The target is the pilus assembly protein PilZ from an unclassified Methylobacterium.

Target sequence: MIERKATTRHPMVVPALCLRRDGSEFHAVTVDISSEGLRLRSATLPTVEERLICNIRGIGAAQVSVVWVGNCDFTVRIFGKAPSPGEVARRFIELARRQAKLSDVVRVHKRIVPERTAVEVVLANGRRVPAQILNLSASGVALALDNPPAVGEVILVGRRQAMVARRIERGIGAAFLEPLDDTAISEHTAL

Starting minibinder sequence: MTEFERLFYDYLAKNYSEEESEEIKRVAGEIVPESFIEQVKREGYDLEDLAIVIAEYVFDRIKNQ

Predicted structure:
Amino acid sequence: MIERKATTRHPMVVPALCLRRDGSEFHAVTVDISSEGLRLRSATLPTVEERLICNIRGIGAAQVSVVWVGNCDFTVRIFGKAPSPGEVARRFIELARRQAKLSDVVRVHKRIVPERTAVEVVLANGRRVPAQILNLSASGVALALDNPPAVGEVILVGRRQAMVARRIERGIGAAFLEPLDDTAISEHTAL
Amino acid sequence: MTEFERLFYDYLAKNYSEEESEEIKRVAGEIVPESFIEQVKREGYDLEDLAIVIAEYVFDRIKNQ
């Protein structure tokens, strides 16, 4: 074996809602896509060979088959006739390239602590809770709050939609669904 | 009849036999929650694509029984 190239990975963090064959649903977030498949993170883990429908933010619904399961993540292969796996992959890669291009054009997104750290969070169930902004950037926000929402949940942080991307010691890290204007990020930024 | 149901039934009529269509409708009703369909609608995604995805997913399940 002499010519196998390193697999190109296209990172993209977007929410997904996954439907299981018994009608149950669970939240996930994408991590990246490559020739090896689409990686997702989730608190609920499917089983190897399980078939799901995943509704992926910015792309739509796709049929998938689970090829690998880790502790907090799993990998799927996209399949089906329409939309085809190639079409779904192209949509995902286009979104990933737009997100990467913004990151390349805007240097390292500065993380700041705004003057006003208190913010209201609206959870997926509509419940309103107070939170403290630990820091924020054009791409996301770290929040301290009690009883944090699950990874993959879409929440409203002040006036901005964000998806819970990870748990942290004091709360969560959430990625804005629409990044803020990086040139306008300052101590005066309000969410 | 919902907008999704119209699109779904229209897709089935064009792409599956009568017998297949009735079985797909029955199984989809059992395993695809209305809440999942409503989320796709709220997010503004193409319900025609969703109809195709569901039909193919359900038909594959039927064929592999």

Structures and binding effects alike are computed and scored by a model, not measured.

The first step makes E43D/Y57F, and predicted affinity increases greatly. In binder helix 4, Tyr57 hydrogen-bonds to the backbone of target Arg51. Phe57 gives up that bond but keeps target Leu52 and Ile53 and gains Leu19, Arg20 and Arg21, a partly nonpolar surface that may suit a plain ring. In helix 3, Asp43 preserves the glutamate's hydrogen bond to target Asn55 and salt bridge to target Arg57. The substitutions share the credit, and this variant becomes the current lead.

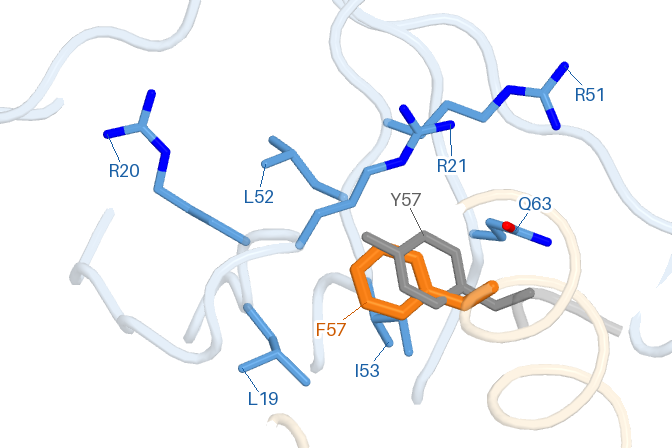
Y57F is shown with the old side chain gray, the new one orange, and target residues, including Leu19, Arg21 and Ile53, blue. In every panel, a dashed line is a polar contact in that particular model; the text counts only contacts that most of the models share.

With Q39L/Y45R/I54V/F57R, predicted affinity is much lower, so the current lead stands. The binder's new Arg57 loses the ring's contacts with target Leu19 and Leu52 and brings positive charge close to target Arg21. Binder Leu39 also cannot keep the glutamine's hydrogen bond to target Asn55. Either change could contribute.

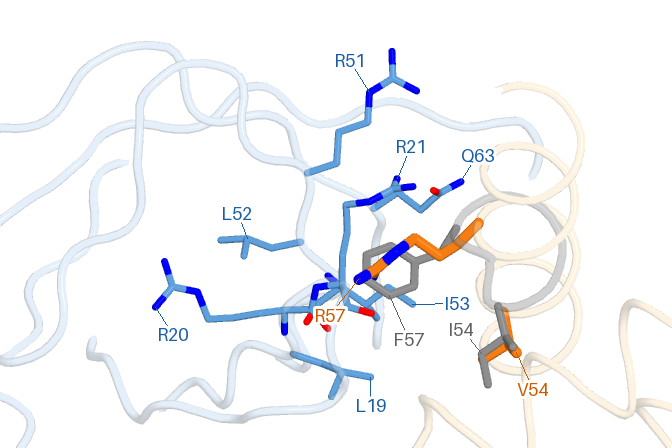
F57R and I54V appear with target Leu19, Arg21, Leu52 and Ile53.

V40A, in helix 3, is inferior by the score and is set aside. Binder Val40 rests against target Asn55, which the smaller alanine hardly reaches. That loss, along with the hydrogen bond from binder Gln39 to the same asparagine, may explain the decline.

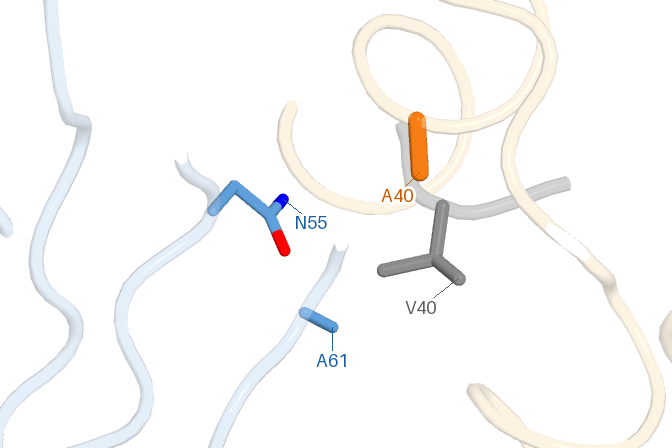
V40A is drawn beside target Asn55 and Ala61.

Next comes I31A/P33H/F36L/I52L, and predicted affinity decreases sharply. In the current lead, Phe36 of helix 3 spans target Leu17, Leu19, Glu25, Ile53 and Asn55, while the binder's loop residue Pro33 helps cover Leu19 and Glu25. The model cannot place the variant reliably, so there are no new contacts to interpret, and it is dropped.

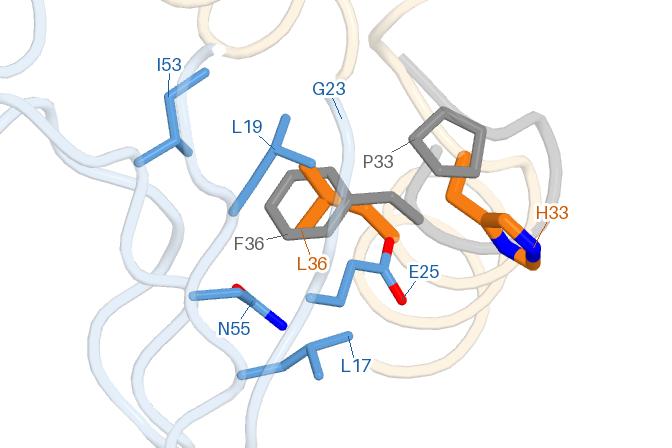
F36L and P33H are shown with target Leu17, Leu19, Glu25 and Ile53.

Y45A increases predicted affinity. Tyr45, in the binder loop between helices 3 and 4, lies along target Gly58, Ile59 and Gly60 and hydrogen-bonds to the Gly58 backbone. Alanine surrenders nearly all of this, while binder Val53 gains contact with target Ala62. Less bulk may let helix 4 settle, although the contacts do not clearly explain the gain. Ala45 joins the current lead.

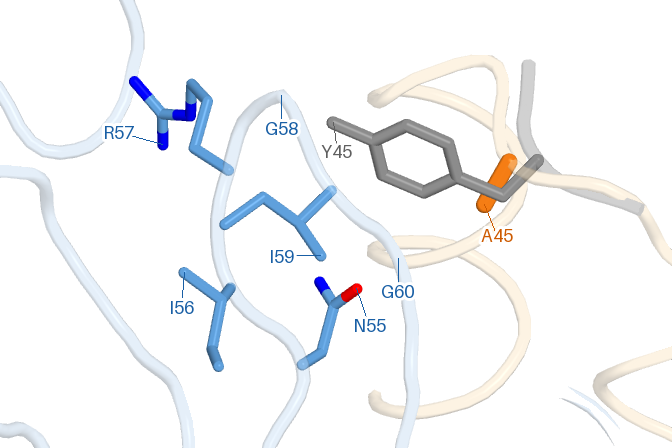
Y45A appears alongside target residues Asn55 through Gly60.

The variant F36Y/D43E/L50W/I52E has lower predicted affinity and is not kept. Binder Tyr36 hydrogen-bonds to the target backbone at Leu17, Ile53 and Asn55, and Trp50 in helix 4 adds packing around target Ile53. However, the ring at position 36 stops packing against Ile53 and Asn55, and binder Glu43 lacks the salt bridge to target Arg57. The new contacts apparently fail to repay the losses.

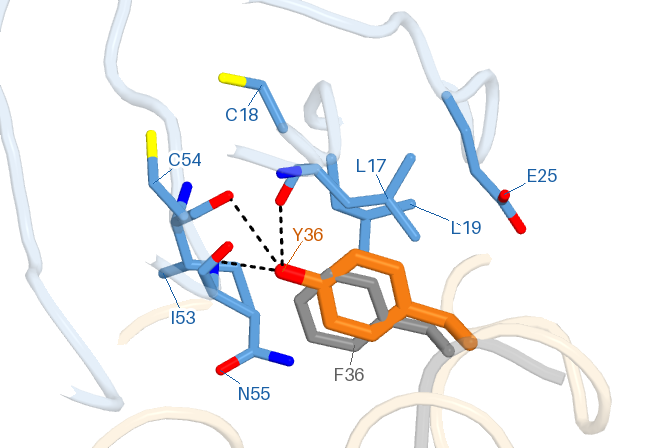
F36Y is drawn with target Leu17, Leu19, Ile53 and Asn55.

After E34D, predicted affinity is essentially unchanged. Neither acid at this helix 3 position makes lasting contact with the target, which probably explains why length matters little. The current lead retains Glu34.

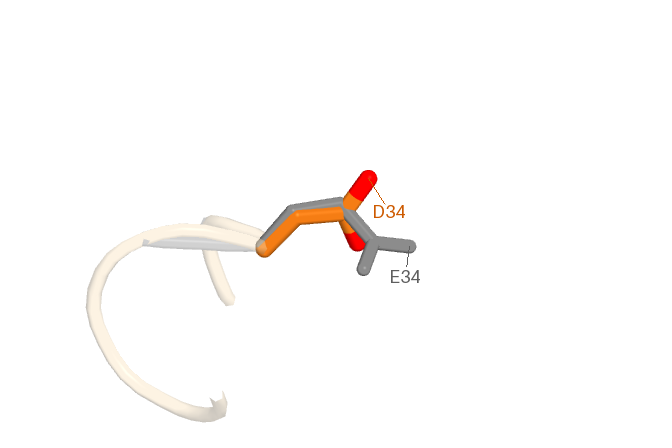
E34D is shown with no target residue near enough to draw.

The step V40A/R42K/D49E/I52V is superior by the score, and all four substitutions enter the current lead. Lys42 in helix 3 forms a salt bridge with target Glu178, which the arginine only grazes. Glu49 in helix 4 keeps the bridge to target Arg91 while shifting its packing from target Ala82 to Pro83. The backbones of binder Asp43 and target Gly58 also gain a hydrogen bond. These changes may outweigh the reduced packing of binder Ala40 and Val52; V40A, unfavorable alone earlier, may simply be a passenger.

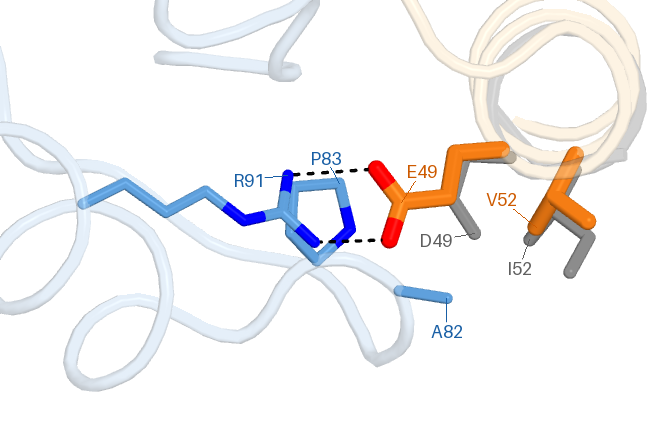
D49E and I52V appear with target Ala82, Pro83 and Arg91.

F36I/Q39M/E49R/E56Q is far inferior by the score and is discarded. Binder Ile36 covers less than the phenylalanine, missing target Leu17 and Glu25. Binder Arg49 pairs with target Glu87 in place of Arg91, and binder Asp43 loses its hydrogen bonds to target Asn55 and Gly58. The cost cannot be assigned to one substitution.

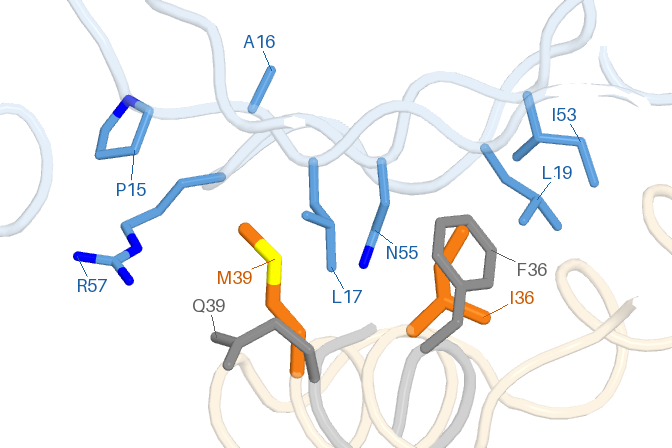
F36I and Q39M are shown with target Ala16, Leu17, Leu19 and Asn55.

With D43E/A45N/V52I/F57Y, predicted affinity decreases, leaving the current lead in place. Binder Tyr57 hydrogen-bonds to the target backbone at Arg21 and Arg51 but leaves Leu19 and Arg20, while binder Glu43 lacks the backbone bond to target Gly58. This agrees with the first step, though positions 43 and 57 again change together.

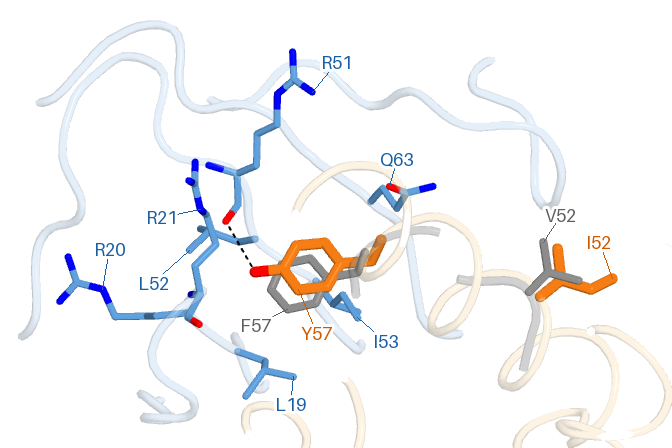
F57Y and V52I are drawn with target Leu19, Arg21, Arg51 and Ile53.

V32Y gives much lower predicted affinity and is rejected. Both valine and tyrosine at this binder loop position touch target Leu19, so the contacts offer no clear explanation. The larger ring may be difficult for the loop to accommodate.

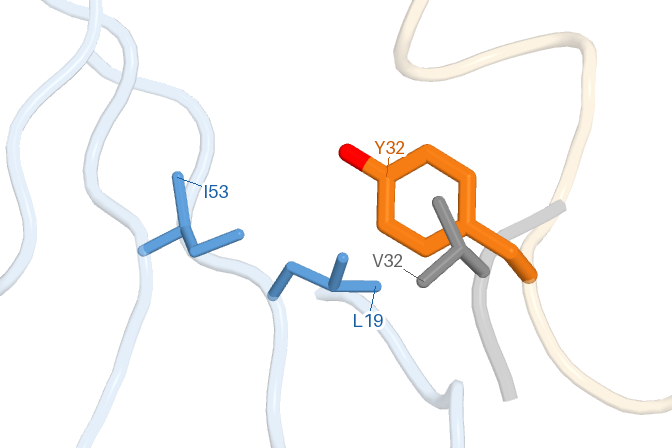
V32Y appears beside target Leu19 and Ile53.

Made alone, E49R decreases predicted affinity. The arginine still meets target Pro83 and finds a salt bridge with target Glu87, but it places a like charge beside target Arg91, the glutamate's partner. Trading that attraction for repulsion probably costs more than the new bridge provides, and Glu49 stays.

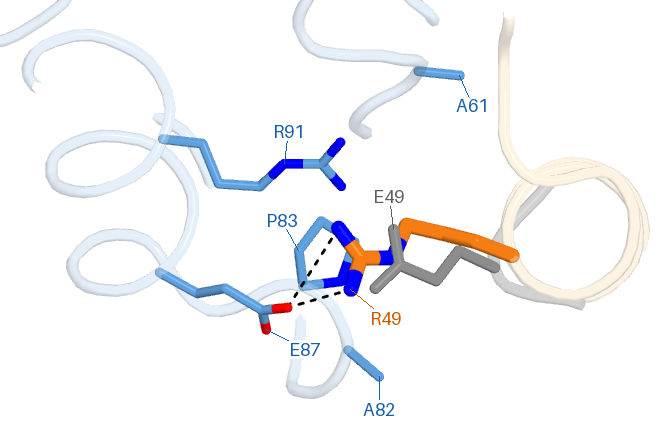
E49R is shown with target Pro83, Glu87 and Arg91.

For F36L/Q39E/L50W/E56I, predicted affinity is far lower, and the current lead holds. No dependable bound arrangement emerges. Removing the broad contact of binder Phe36 is a plausible cause, but the other substitutions prevent a firm assignment.

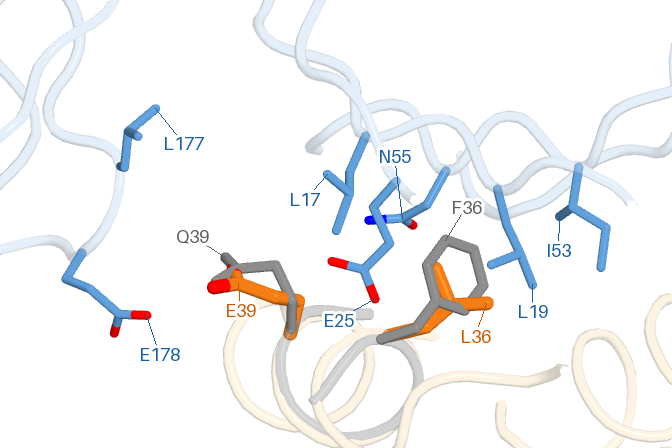
F36L and Q39E are overlaid on the earlier design's pose, with target Leu17, Leu19, Ile53 and Glu178.

D60L decreases predicted affinity steeply and is not adopted. Asp60 in binder helix 4 forms salt bridges with both target Arg21 and Arg51. Leucine can form neither, and the model finds no reliable placement for the variant, suggesting that this charge helps anchor the helix.

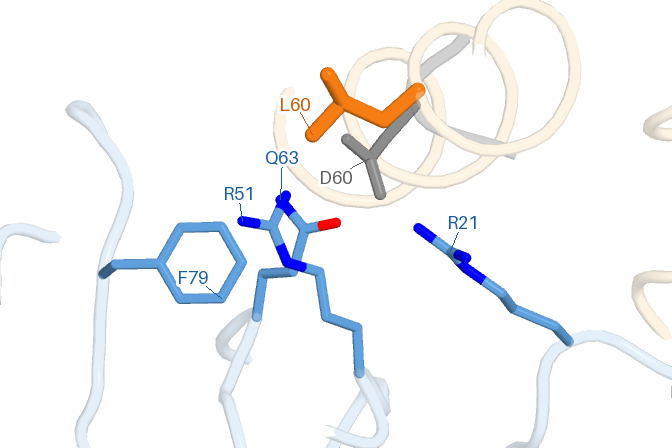
D60L is overlaid on the earlier design's pose, with target Arg21, Arg51, Gln63 and Phe79.

E56V is about level with the current lead by the score. Glu56 in binder helix 4 only brushes target Gln63, Gly80 and Lys81, and valine only brushes Gln63. The position seems peripheral, and the glutamate remains.

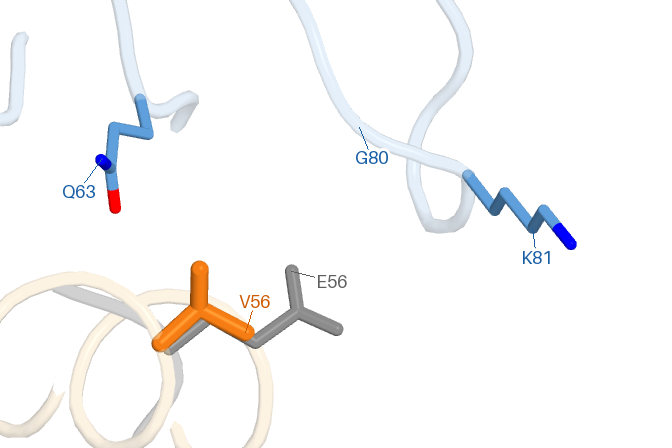
E56V is drawn with target Gln63, Gly80 and Lys81.

The best design overall carries V40A/R42K/E43D/Y45A/D49E/I52V/Y57F, and its predicted affinity is far higher than that of the starting minibinder.

Final sequence: MTEFERLFYDYLAKNYSEEESEEIKRVAGEIVPESFIEQAKKDGADLEELAVVIAEFVFDRIKNQ

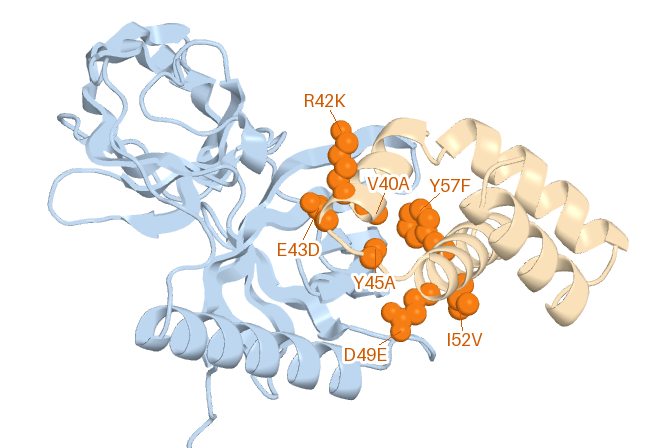
The final complex shows the target in pale blue and the binder in pale orange, with side chains that differ from the start as orange spheres.

The predictions favor a nonpolar center over target Leu19 and Ile53, built from binder Phe36 and Phe57 and supported by Val32, Pro33 and Val53. Every variant replacing either phenylalanine fares worse, although none tests that change alone. Around this center they favor complementary charges: binder Asp60 with target Arg21 and Arg51, binder Asp43 with target Arg57, an acid at binder position 49 with target Arg91, and possibly binder Lys42 with target Glu178. On the binder, alanine is preferred to tyrosine at position 45, while positions 34 and 56 tolerate the substitutions tried. The predictions disfavor tyrosine at position 32, loss of the acid at position 60, and arginine at positions 49 or 57, where it faces the target's own positive charges.